# Designing a minibinder for non-histone chromosomal protein 6

The target is fungal non-histone chromosomal protein 6.

Target sequence: MPKAAKGKSGKVEKRRGKKDPNAPKRGLSAYMFFANEQRENVREENPGVSFGQVGKILGERWKALSDKQRAPYEAKAAADKKRYEDEKQAYNAQADGDEEESS

Starting binder: SEEEEEEFYELRIEYYDYYIDEGAESPEMLDELESDLYELMREVAGSPRLRRKVRALIRRVKAAKRRRANQ

Modelled complex:
């Protein structure tokens, strides 16, 4: 009785190629705030380096920071996480409000 | 230590993850990214967790390249 050919899961249709423009954007980590701010500096100091090498240099610089130097980025990440949580809650509340439409 | 190395690689993975979503759309950038990711795959070969993350990034880059080829 073999059968049961379970080869499903190929049905990942939630790949809709386009993002919902109203969906909240995830919060960035402290590292990503640092990387976004320093990426241009790394490119100016290292003209011609590849995309991946820029990322490697940024990671090395992040790890070399002191706790004091990281603190502002951690504060930005905490604020962005709160922003994301607030937006996600508001986004989900719209769905709840729509469900409560009177009949 | 191993925790420090794992953190270091996770930072690179996070950087790639962000940039794939936000802007690596030219064919030349996608080729460069794929090459960099295969090199990273070799660097993390001793960590099944990191390998899984890098493989997922490679799949996203290949899907983006295929999407562009279809136009």
């Amino acid at each position: 009785m073999p059968k049961a050919a379970k080869g499903k899961s190929g049905k990942v249709e939630k790949r809709r190629g386009k993002k919902d423009p109203n969906a909240p954007k995830r919060g960035l980590s402290a590292y990503m705030f640092f990387a976004n701010e320093q990426r241009e500096n790394v490119r100016e100091e290292n003209p011609g380096v590849s995309f991946g090498q820029v990322g490697k240099i940024l990671g090395e610089r992040w790890k070399a920071l002191s706790d004091k130097q990281r603190a502002p980025y951690e504060a930005k990440a905490a604020a962005d996480k709160k922003r994301y949580e607030d937006e996600k809650q508001a986004y989900n509340a719209q769905a709840d409000g729509d469900e409560e439409e009177s009949s | 230590s191993e925790e420090e190395e794992e953190e270091f690689y996770e930072l690179r993975i996070e950087y790639y993850d962000y940039y794939i979503d936000e802007g690596a759309e030219s064919p030349e950038m996608l080729d460069e990214l794929e090459s960099d990711l295969y090199e990273l795959m070799r660097e993390v070969a001793g960590s099944p967790r990191l390998r899984r993350k890098v493989r997922a990034l490679i799949r996203r880059v290949k899907a983006a390249k295929r999407r562009r080829a279809n136009q």

All structures and binding outcomes here are computed predictions, not measurements.

## Trial 1

Problem: What does E4D do near the start of the binder's first helix?

Solution: Predicted binding is essentially unchanged, so the starting design stays. Glu4 only grazes the target's Lys63, and the shorter aspartate does the same.

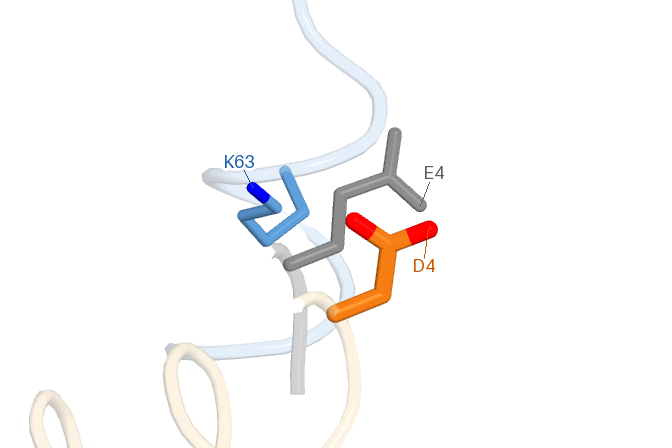
E4D beside target Lys63, with the old side chain gray, the new one orange and target residues blue. These views use one predicted model apiece and draw its polar contacts as dashes; the text follows the consensus of the predictions, so the two can differ.

## Trial 2

Problem: How does Y18I + M29N + D36E fare across the first two helices?

Solution: Expected affinity stays level, and the mutations are set aside. Ile18 keeps the target's Met32 but loses Leu28 and Asn36, while Asn29 gives up methionine's contact with target Phe51. Glu36 retains a hydrogen bond to the target's Gly52 backbone and adds one to Ser50. Gains and losses may cancel.

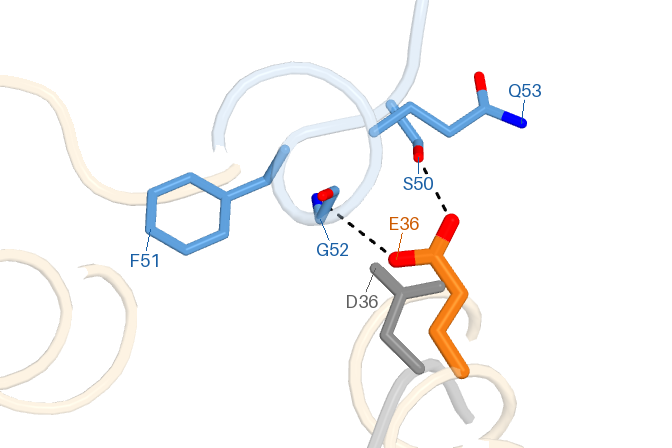
D36E with target Ser50, Phe51, Gly52 and Gln53.

## Trial 3

Problem: What follows from F8Y + Y19L + E32W + L33I?

Solution: The set is predicted to impair binding and is dropped. The original residues meet target Gly59, Glu60, Lys63, Arg39, Ser50 and Phe51, with the binder's Tyr19 hydrogen-bonding to Arg39. The variant cannot be placed reliably, so its contacts offer no explanation.

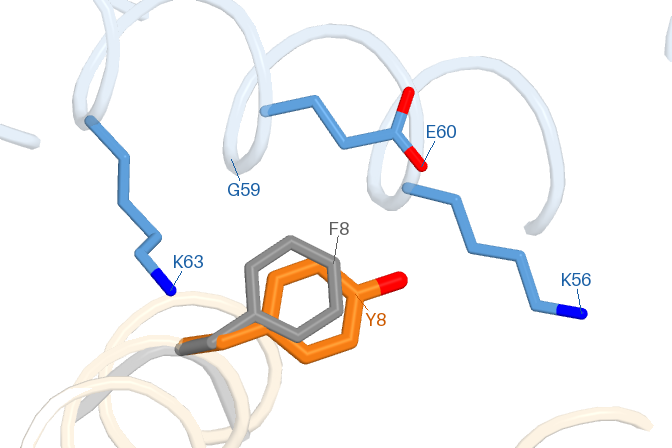
F8Y with target Lys56, Gly59, Glu60 and Lys63.

## Trial 4

Problem: Does S47N, in a binder loop, make a difference?

Solution: Predicted binding holds steady, and serine stays. Neither side chain makes lasting contact with the target.

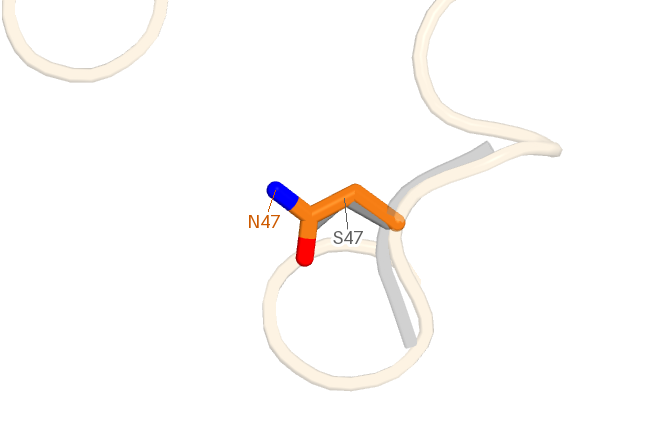
S47N, with the old binder laid onto the new pose and no target residue close enough to draw.

## Trial 5

Problem: What happens with E32A in the second helix?

Solution: Expected affinity is about the same, so nothing is carried forward. Alanine loses glutamate's contact with target Ser50, while the binder's Glu22 gains a salt bridge to target Lys25. Glu32 seems dispensable here.

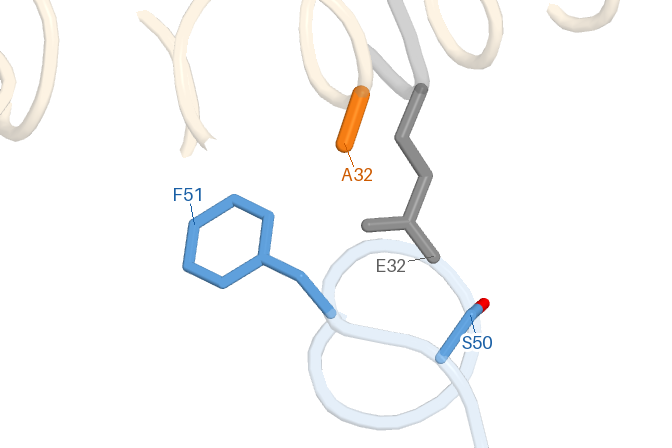
E32A beside target Ser50 and Phe51.

## Trial 6

Problem: How does M29L compare, in the same helix?

Solution: The complex is predicted to be about as stable, and methionine stays. Both hydrophobic side chains rest against the target's Phe51 and appear interchangeable.

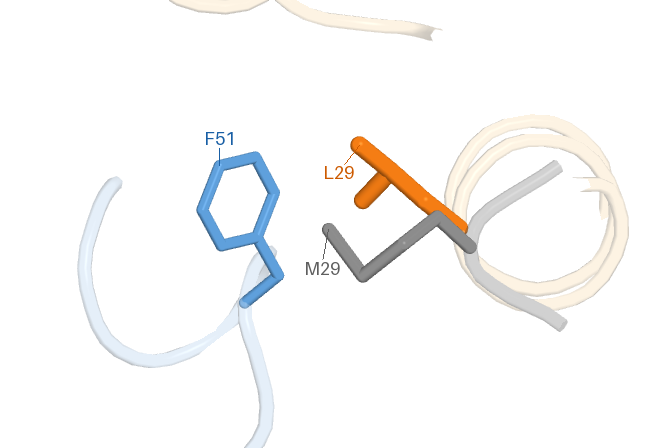
M29L beside target Phe51.

## Trial 7

Problem: What is the effect of D36S, further along that helix?

Solution: D36S is predicted to improve binding and gives the best design so far. Serine keeps aspartate's hydrogen bond to the target's Gly52 backbone, and the binder's Tyr16 now bonds to that backbone too. A small, neutral side chain may make the same link without the cost of stripping water from a charge.

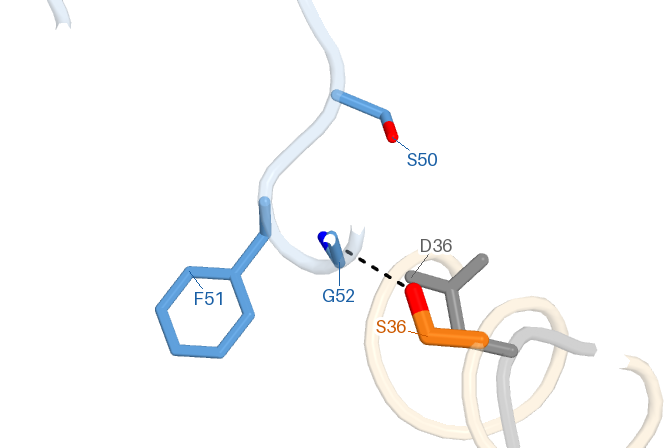
D36S with target Ser50, Phe51 and Gly52.

## Trial 8

Problem: What does Y15F do in the middle of the first helix?

Solution: Predicted binding is stronger, and Y15F joins the best design so far. The ring still lies against target Ala35, Phe51, Gly55 and Leu58, though tyrosine's hydrogen bond to Arg39 disappears. This largely nonpolar patch probably suits a ring without a hydroxyl. Elsewhere, the binder's Glu32 gains contact with target Ser50, and its Tyr16 leaves target Phe51.

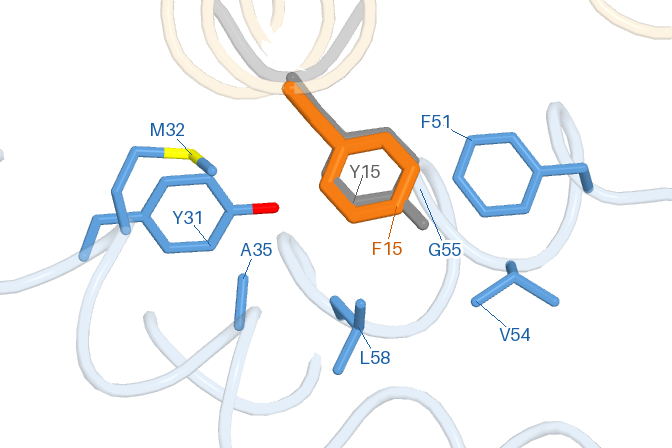
Y15F among target Ala35, Phe51, Gly55, Leu58 and their neighbors.

## Trial 9

Problem: How does the first helix respond to F8Y + L11F + F15M + Y19F?

Solution: The combination is expected to reduce affinity and is discarded. Phe11 retains target Tyr31 but loses Trp62 and Lys63. Met15 trades target Ala35 and Phe51 for Met32, and Tyr8 trades Glu60 for Lys63. Phe19 lacks the hydroxyl that bonded to target Asn36 and Arg39. Any of these could contribute.

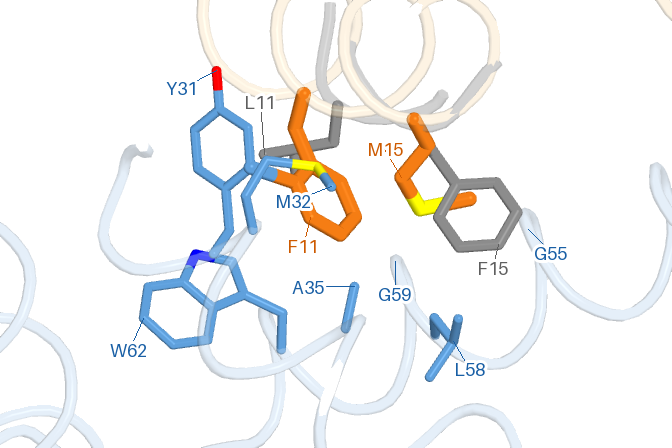
F15M and L11F near target Tyr31, Met32, Ala35, Leu58 and Trp62.

## Trial 10

Problem: What comes of F8D + E14H + F15Y + M29G?

Solution: These mutations are predicted to destabilize the complex and are not kept. Asp8 gains a salt bridge to target Lys63, but the binder's Glu7 loses its own. His14 preserves the hydrogen bond to target Ser29. Tyr15 and Gly29 both lose target Phe51, and Tyr15 also leaves Ala35. Reduced hydrophobic contact is a plausible cause, consistent with the earlier preference for Phe15.

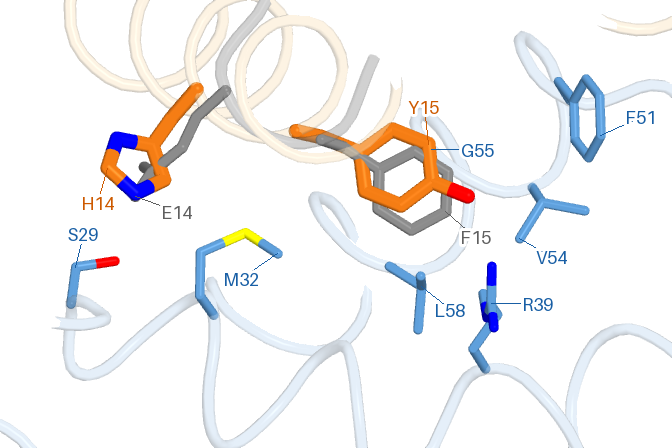
F15Y and E14H near target Ser29, Met32, Phe51, Gly55 and Leu58.

## Trial 11

Problem: Where does L11H + Y18W + E32F lead?

Solution: Predicted binding is much weaker, and the set is dropped. The more polar His11 holds target Tyr31 but lets go of Trp62 and Lys63. Trp18 exchanges target Leu28 for Asn36, and Phe32 loses glutamate's contacts with Ser50 and Phe51. Both leucine replacements tried at position 11 lose Trp62, although neither is tested alone.

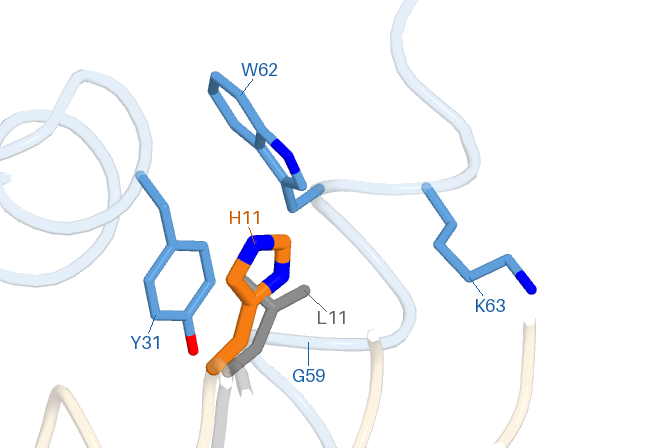
L11H with target Tyr31, Gly59, Trp62 and Lys63.

## Trial 12

Problem: What does the charge reversal E32K do?

Solution: E32K is predicted to impair binding, so glutamate stays. Lysine loses the contacts with target Ser50 and Phe51, including a backbone hydrogen bond, and the binder's Tyr16 leaves target Gly52. Since alanine was tolerated earlier, the added positive charge may be the trouble, perhaps because target Arg43 is nearby.

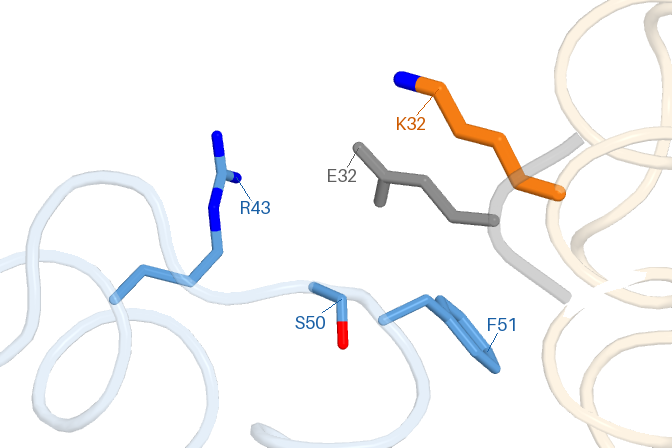
E32K with target Arg43, Ser50 and Phe51.

## Trial 13

Problem: What is the result of E4D + R12L + Y16F + L33I?

Solution: The set is expected to enhance affinity greatly and yields the best design so far. Arg12 sat near the target's Lys56, both positively charged. Leu12 instead nestles against Gly55 and Lys56, and the binder's Glu43 gains a salt bridge to that lysine.

Phe16 gives up a hydrogen bond to the target's Gly52 backbone but touches both Gly52 and Phe51. Asp4 forms a salt bridge with target Lys63, and Ile33 keeps leucine's contact with Phe51. Relieved repulsion and added hydrophobic contact are likely contributors, but the credit belongs to the group.

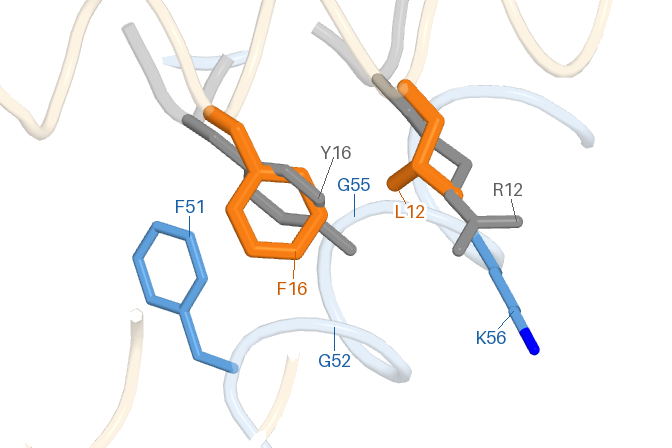
R12L and Y16F with target Phe51, Gly52, Gly55 and Lys56.

## Trial 14

Problem: How does Y18L fare in the first helix?

Solution: It is predicted to destabilize the complex sharply, so tyrosine stays. Tyr18 spans target Leu28, Met32 and Asn36, whereas leucine reaches only Met32. The ring's reach probably matters in this design. Isoleucine lost the same contacts in trial 2 without a net predicted cost, but other mutations there may have compensated.

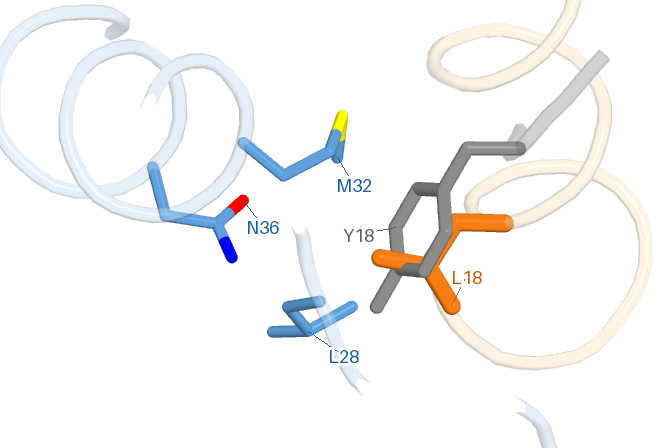
Y18L with target Leu28, Met32 and Asn36.

## Trial 15

Problem: What happens with I33N in the second helix?

Solution: Expected affinity falls steeply, and the mutation is discarded. Ile33 leans against target Phe51, and polar asparagine is presumably a poor partner for that ring. The variant's placement is too uncertain to confirm this.

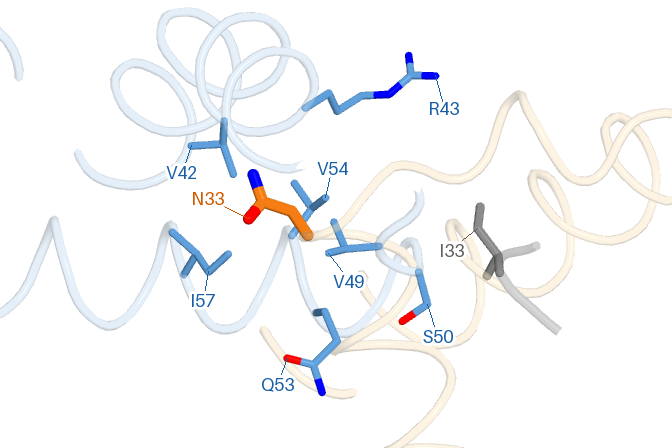
I33N, laid onto the earlier design's pose, near target Val49, Ser50, Gln53 and Val54.

## Trial 16

Problem: What about I33F at the same position?

Solution: Predicted binding is weaker, so isoleucine stays. Phe33 still meets target Phe51, and the binder's Glu32 even regains contact with that residue. The contacts do not explain the decline, though the ring may fit less well than isoleucine.

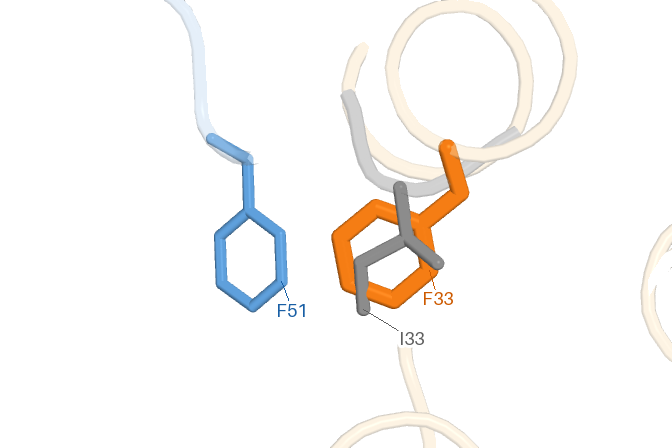
I33F beside target Phe51.

## Trial 17

Problem: What does F8S + L40F + M41E do?

Solution: The combination is predicted to improve binding and is kept. Phe8 lay against target Lys56 and Glu60, while Ser8 hydrogen-bonds to Lys63. The binder's Leu11 also gains target Gly59, perhaps because serine leaves more room. Positions 40 and 41 have no lasting target contact before or after, but could act through the binder's fold, so F8S cannot take sole credit.

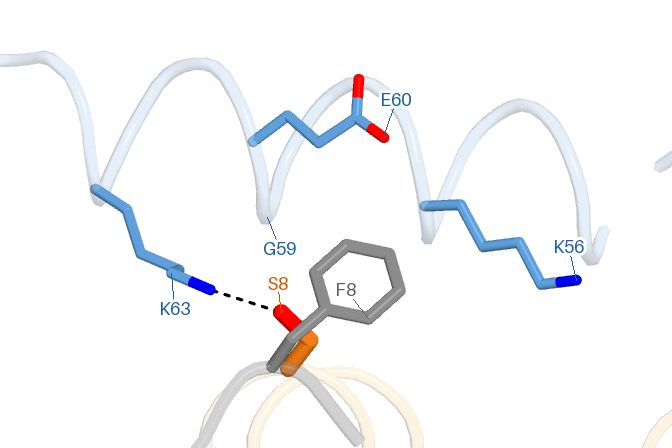
F8S with target Lys56, Gly59, Glu60 and Lys63.

## What this target wants

The best design overall comes from trial 17 and carries E4D + F8S + R12L + Y15F + Y16F + L33I + D36S + L40F + M41E. Its predicted binding is much stronger than the starting design's, and its interface is modelled with confidence.

Final binder: SEEDEEESYELLIEFFDYYIDEGAESPEMLDEIESSLYEFEREVAGSPRLRRKVRALIRRVKAAKRRRANQ

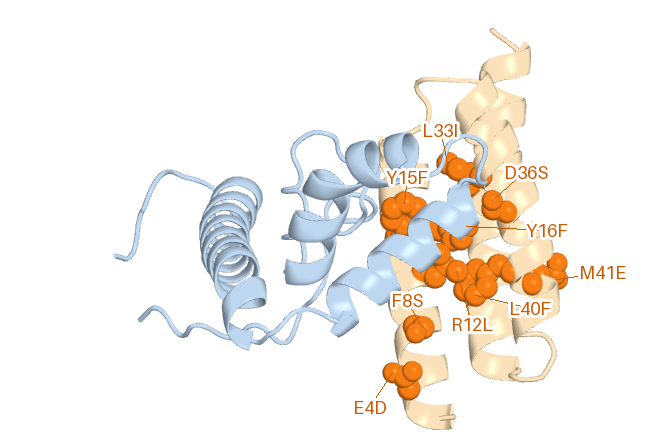
The final complex, with the target pale blue, the binder pale orange and side chains that differ from the start as orange spheres.

The predictions favor a hydrophobic center. The binder's Phe15, Phe16 and Ile33 gather around target Phe51, with Phe15 also reaching Ala35 and Leu58. Binder Leu11 meets target Tyr31 and Trp62, and binder Leu12 covers target Gly55 and Lys56.

Alongside it, they favor tyrosines at binder positions 18 and 19. Both hydrogen-bond to target Asn36, with Tyr18 lying across Leu28 and Met32, and Tyr19 against Arg39 and Phe51.

Polar and acidic residues complete the favored design. Binder Ser36 bonds to the target's Gly52 backbone, Glu14 to its Ser29, and Ser8 to its Lys63. Binder Asp4 and Glu43 pair with target Lys63 and Lys56, respectively.

On the binder, single mutations argue against tyrosine at 15, leucine at 18, lysine at 32, asparagine or phenylalanine at 33, and aspartate at 36. Combined mutations suggest, less firmly, avoiding rings at 11 and a positive charge at 12.